# A nanobody at the helix and strand surface of CbiX

The target was the cobalamin biosynthesis protein CbiX from Effusibacillus, possibly represented by a single domain. The site lay where a helix carrying several glutamates ran alongside β-strands, with both charged and nonpolar side chains exposed.

Target sequence: MDGILIIGHGSTMENASAGLYQLAEEIRHRIDIEVIEVAFLDTTPPDIPTGVLTCVKKGVTRLLAVPYFLSDGYLVRKAERIVEEEVANYRGMTMRFGQPIGPDPRIVEVLKDRIHEALSKEE

Starting nanobody (VHH) sequence: QVQLVESGGGLVQAGGSLRLSCAASGRTSRLYQMGWFRQAQGKEREFVATIFLRSGKTYYTNSVKGRFTISRDDATNTVYLQMNSLKPEDTAIYYCAASSWFTADEVFDPSEYDYWGQGTQVTVSS

Numbering is sequential along each chain and follows no antibody scheme. Every structure and binding effect described here was predicted by computation, and none was measured. All mutations were in the binder, and each candidate was built from and compared with the working design, the best sequence up to that point.

## The aromatic residues and their CDR3 neighbours

The first candidate combined p.Tyr32His and p.Phe102Lys. In CDR1, Tyr32 had hydrogen-bonded to the target's Glu80 and Phe97 backbone while resting against Met95 and Arg96. In CDR3, Phe102 had lain against target Glu84, Val87, Ala88 and Met95, with a backbone hydrogen bond to Met95. Where these mutations were made, predicted affinity fell steeply. No reliable bound arrangement emerged, perhaps because a charged lysine suited the largely nonpolar patch poorly, although the histidine could also have contributed.

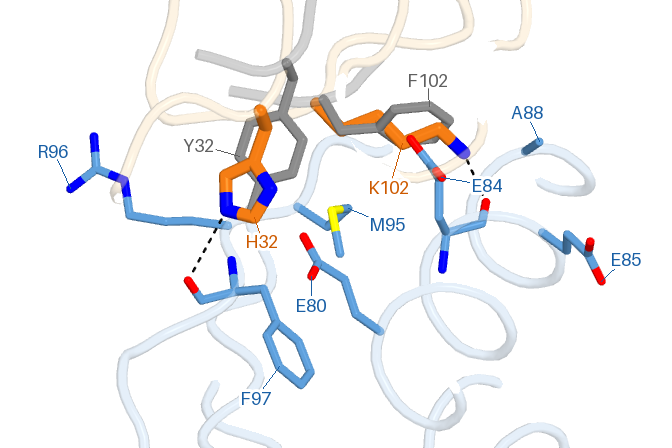
The p.Phe102Lys and p.Tyr32His sites, with old side chains in gray, new ones in orange, and target residues including Glu80, Glu84 and Met95 in blue. Throughout, dashed lines are the polar contacts of just the one model drawn; the text goes by what most predictions agree on, which may be fewer bonds.

The next candidate paired p.Phe102Ser with p.Asp105Tyr. Phe102 had bridged helix and strand, while Asp105 had touched target Arg91 and hydrogen-bonded to the Gly92 backbone. For this variant, modelled binding deteriorated severely. The binder could not be placed with confidence; serine was plausibly too small to cover the surface left by the ring.

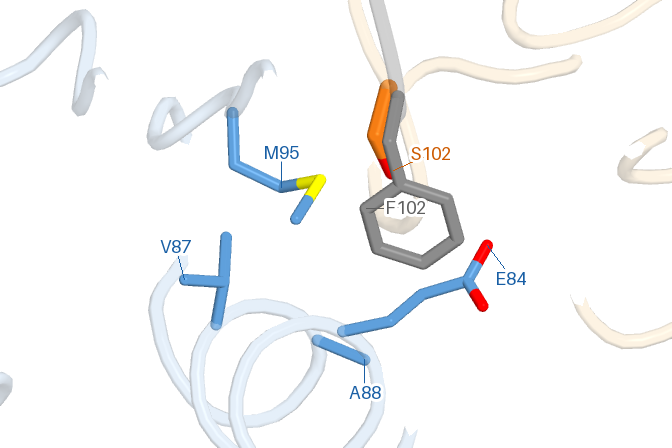
The p.Phe102Ser site beside target Glu84, Val87, Ala88 and Met95.

The mutations p.Ser100Ala and p.Glu106Thr replaced a CDR3 serine that had hydrogen-bonded to target Arg96 through both side chain and backbone, and a glutamate that had only grazed target Gly92. This form was predicted to perform worse than the working design. Its contacts were uncertain, but loss of the serine hydroxyl offered a possible explanation.

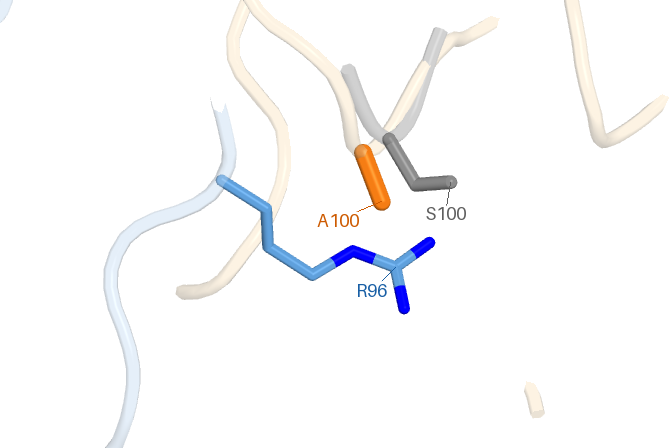
The p.Ser100Ala site beside target Arg96.

Another CDR3 candidate carried p.Trp101Gln and p.Asp105Pro. Trp101 had spread across target Arg62, Leu64, Thr94, Met95 and Arg96, and Asp105 had met the target loop at Gly92. With these mutations, the binder was expected to hold the target far less firmly. No dependable complex was obtained. Glutamine may have been unable to replace the broad indole surface, and proline may have distorted CDR3. The starting sequence remained the working design.

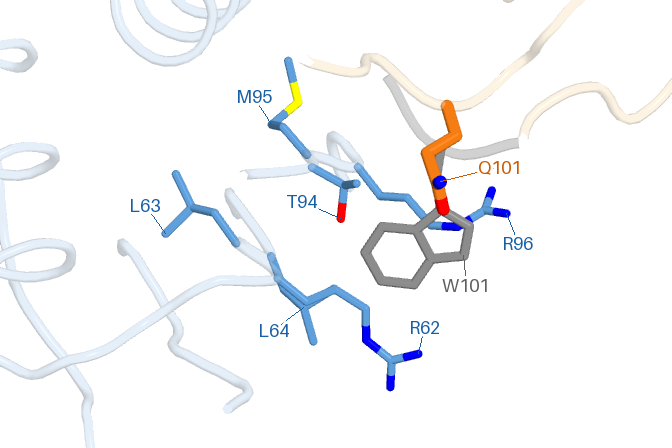
The p.Trp101Gln site with target Arg62, Leu64, Thr94, Met95 and Arg96.

## CDR1 and the junction of helix and strand

The pair p.Ser29Tyr and p.Asp105Glu altered a CDR1 serine with no lasting target contact and the aspartate beside target Arg91 and Gly92. The model suggested that affinity was higher than before, and this candidate became the working design.

Tyr29 now lay against target Arg96, while Glu105 kept the bond to the Gly92 backbone. Binder Thr28 gained a backbone hydrogen bond to target Gln99, and binder Arg30 reached target Glu80, though it also approached the like charge of Arg77. Binder Tyr32 gave up its contacts with target Met95, Arg96 and Phe97. Aromatic rings pack well against arginine, making Tyr29 a plausible source of the gain, but this candidate did not separate the two mutations.

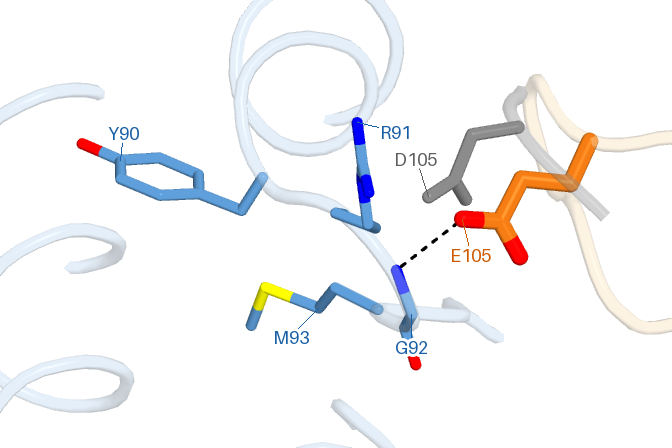
The p.Asp105Glu site beside target Tyr90, Arg91, Gly92 and Met93.

Next came p.Tyr32Phe and p.Phe52Tyr. Tyr32 had by then been hydrogen-bonding to target Glu80 and leaning on Glu84, whereas Phe52 in CDR2 had no regular partner on the target. The prediction was that the pair enhanced binding, and both mutations were carried forward.

Phe32 settled against target Glu80 and Met95, while Tyr52 still made no persistent contact. Binder Arg30 gained a salt bridge to target Asp72, and binder Phe102 lost its packing against target Met95. Without its hydroxyl, the ring at position 32 may have fitted better beside the methionine, although an indirect effect of Tyr52 remained possible.

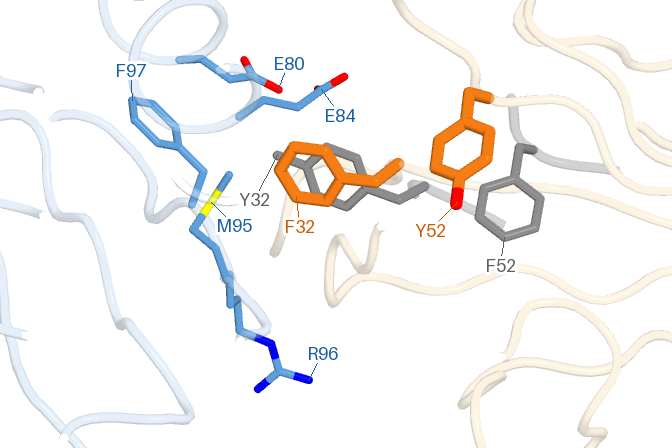
The p.Tyr32Phe and p.Phe52Tyr sites with target Glu80, Glu84 and Met95.

The mutations p.Phe32Val and p.Phe102Ile exchanged two rings for branched aliphatic groups. Phe32 had touched target Glu80 and Met95, and Phe102 had covered target Glu84, Val87 and Ala88. Where both were replaced, computed affinity dropped sharply. The binder found no convincing placement, suggesting that nonpolar character alone was insufficient at one or both positions.

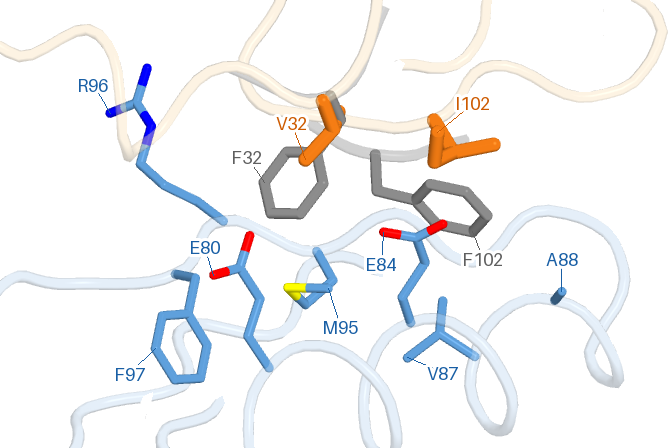
The p.Phe102Ile and p.Phe32Val variant laid onto the earlier design's pose, with target Glu80, Glu84, Val87, Ala88 and Met95.

The following candidate joined p.Thr28Tyr to p.Phe102Leu. The Thr28 backbone had bonded to target Gln99, and Phe102 had rested on the target helix. For this variant, predicted binding worsened greatly. The bound geometry was unresolved; leucine may have lacked the necessary flat surface, or the bulkier residue at 28 may have disturbed CDR1.

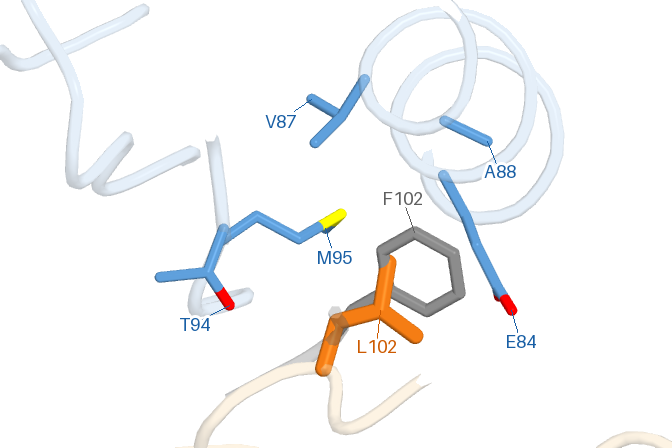
The p.Phe102Leu site with target Glu84, Val87, Ala88, Thr94 and Met95.

Together, p.Tyr29Ser and p.Phe32Tyr restored the original CDR1. Tyr29 had lain against target Arg96, and Phe32 against target Glu80 and Met95. In the model, this form performed far worse than the working design and was set aside.

Ser29 made no stable contact, and binder Arg30 lost its interactions with target Asp72 and Glu80. Tyr32 recovered hydrogen bonds to target Glu80 and the Phe97 backbone, and binder Glu105 gained a salt bridge to target Arg91, apparently without compensating. Because Tyr52 and Glu105 were retained, the comparison supported the value of Tyr29 and Phe32 as a pair.

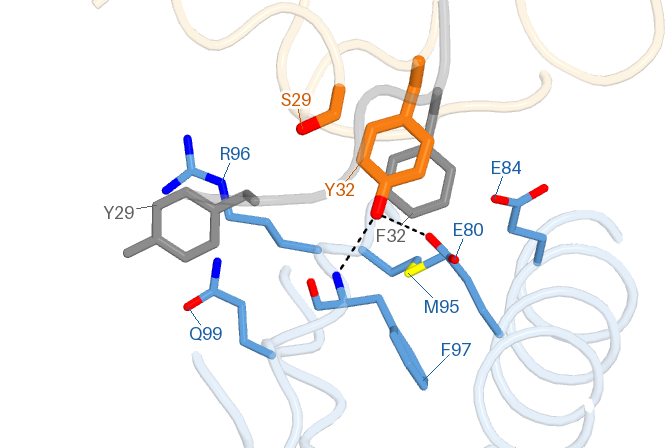
The p.Phe32Tyr and p.Tyr29Ser sites with target Glu80, Met95, Arg96 and Phe97.

## CDR3 at the target loop and helix

The candidate bearing p.Ser55Thr and p.Glu105Asp changed a CDR2 serine without a consistent target contact and a glutamate that had touched target Arg91 and bonded to the Gly92 backbone. With these mutations, the binder was predicted to hold the target more firmly, and it became the working design.

Thr55 just brushed target Glu84, and Asp105 preserved the Gly92 bond. These contacts did not explain the gain. Exchanges at position 105 had now accompanied improvement in both directions, so neither acid was clearly preferred.

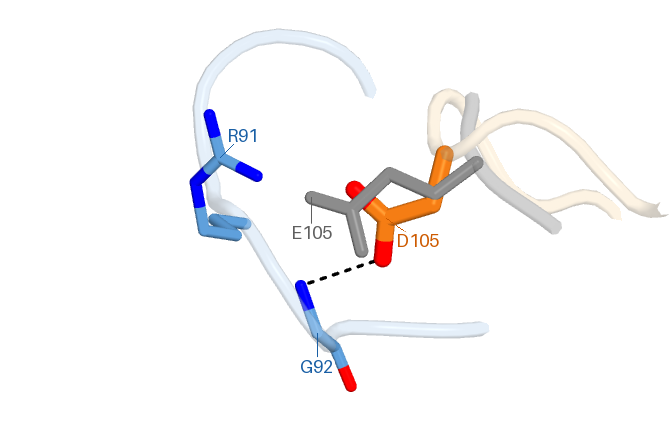
The p.Glu105Asp site beside target Arg91 and Gly92.

The mutations p.Phe102Asn and p.Asp105Gly removed the ring on the target helix and the side chain bonded to target Gly92. The model left affinity much lower than before. It offered no trustworthy pose, plausibly because asparagine matched the nonpolar patch poorly and glycine made CDR3 more flexible.

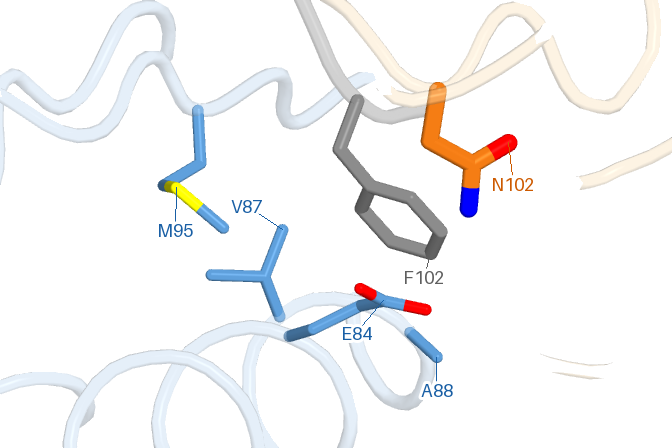
The p.Phe102Asn variant laid onto the earlier design's pose, with target Glu84, Val87, Ala88 and Met95.

## CDR1 and CDR3 along the target strand

The pair p.Tyr29Gln and p.Ser100Arg altered two partners of target Arg96, one that had packed against it and one that had hydrogen-bonded to it. The predicted effect was a large reduction in binding. Gln29 merely skimmed target Asp72, Arg100 lay against target Arg96, and binder Thr28 lost its bond to target Gln99. Repulsion between the arginines and loss of the aromatic contact could both have contributed.

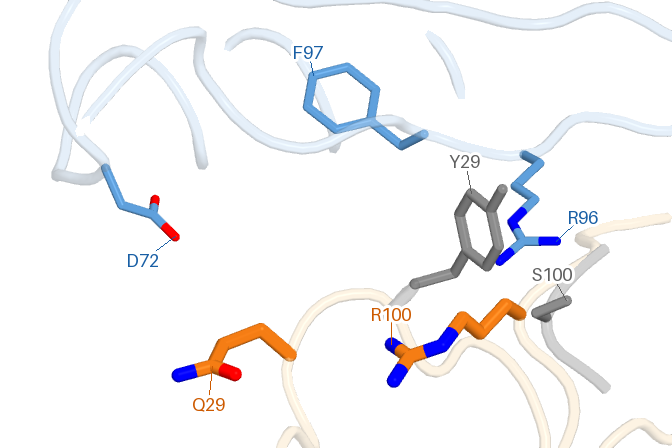
The p.Ser100Arg and p.Tyr29Gln sites with target Asp72, Arg96 and Phe97.

At the margins of the interface, p.Arg27Asn and p.Thr103Val replaced residues that had lightly touched the target, Arg27 at Gln99 and Thr103 at Met93 and Thr94. Where these mutations were made, predicted affinity declined steeply. Asn27 had no sustained contact, Val103 kept the same light touch, and binder Phe102 regained packing against target Met95. The contacts gave no clear reason for so large a loss.

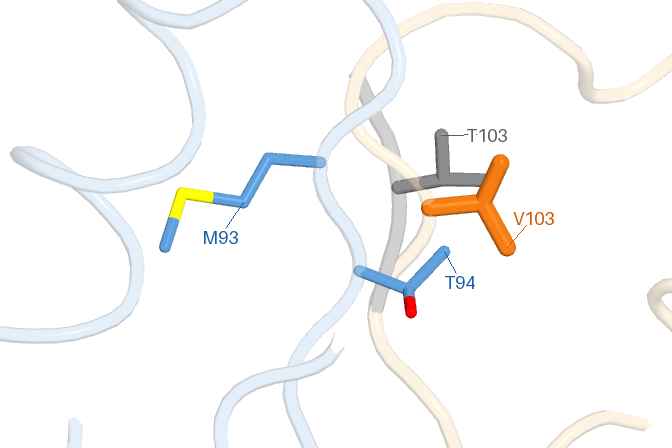
The p.Thr103Val site beside target Met93 and Thr94.

Another candidate combined p.Arg27Tyr with p.Phe102Leu. Arg27 had grazed target Gln99, and Phe102 had covered target Glu84, Val87 and Ala88. For this variant, computed binding deteriorated severely, and no credible complex emerged. Leucine at 102 had now fared badly with two different partners, which pointed toward loss of the ring without proving it responsible.

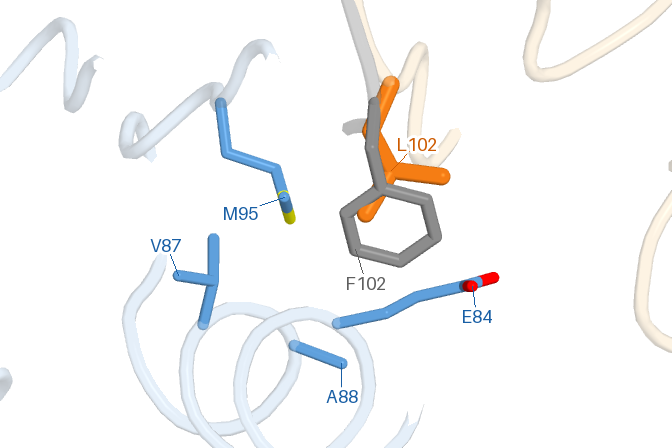
The p.Phe102Leu site facing target Glu84, Val87, Ala88 and Met95.

The mutations p.Thr55Ser and p.Ser100Glu changed the threonine at the edge of target Glu84 and the serine bonded to target Arg96. This form was predicted to perform far worse than the working design. Glu100 formed a salt bridge with Arg96, but binder Tyr29 lost its packing on that arginine and binder Thr28 lost its bond to target Gln99. The longer side chain may have won its charge pair at the expense of CDR1.

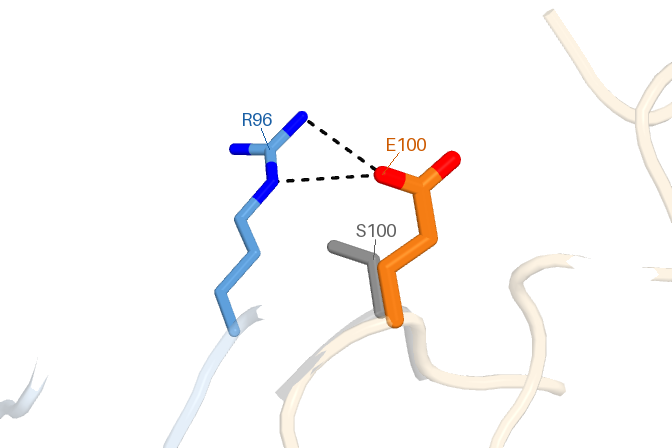
The p.Ser100Glu site beside target Arg96.

## The interface as a whole

The best design was the one formed by p.Ser55Thr and p.Glu105Asp. Relative to the start it carried p.Ser29Tyr, p.Tyr32Phe, p.Phe52Tyr and p.Ser55Thr, with position 105 back at aspartate. Its predicted binding was far better than that of the starting nanobody, and its interface was modelled with confidence.

Final sequence: QVQLVESGGGLVQAGGSLRLSCAASGRTYRLFQMGWFRQAQGKEREFVATIYLRTGKTYYTNSVKGRFTISRDDATNTVYLQMNSLKPEDTAIYYCAASSWFTADEVFDPSEYDYWGQGTQVTVSS

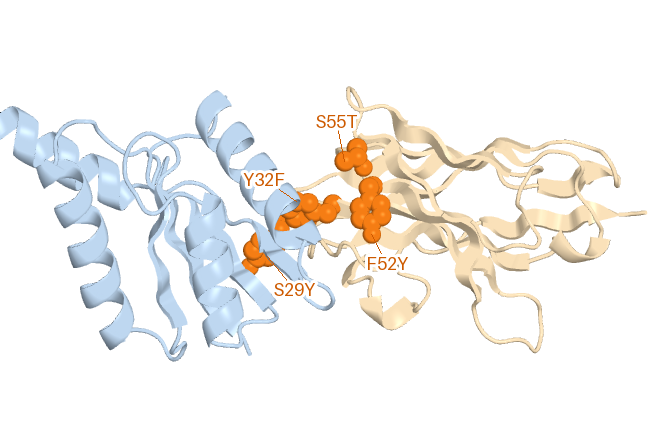
The whole final complex, with the target in pale blue, the binder in pale orange and side chains that differ from the start as orange spheres.

The predictions favored an aromatic centre in the binder, with Trp101 across the target strands and Phe102 against the helix, its backbone bonded to target Met95. In CDR1 they favored Tyr29 against target Arg96 together with Phe32 beside target Met95. A small hydrogen-bonding serine suited binder position 100, and either acid at 105 could reach the target's Gly92 backbone. Around this centre, binder Arg30 paired with target Glu80, binder Arg54 with target Glu84 and Glu85, and binder Asp114 with target Arg96, although these binder residues were never varied.

The predictions disfavored candidates with nonaromatic residues at binder positions 101 or 102, those that gave up Tyr29, and those with alanine, arginine or glutamate at 100. Even the peripheral positions 27 and 103 were not safely changed together. Since mutations came in pairs, these preferences remained inferences, but overall the predictions favored keeping the aromatic packing over trading it for another salt bridge.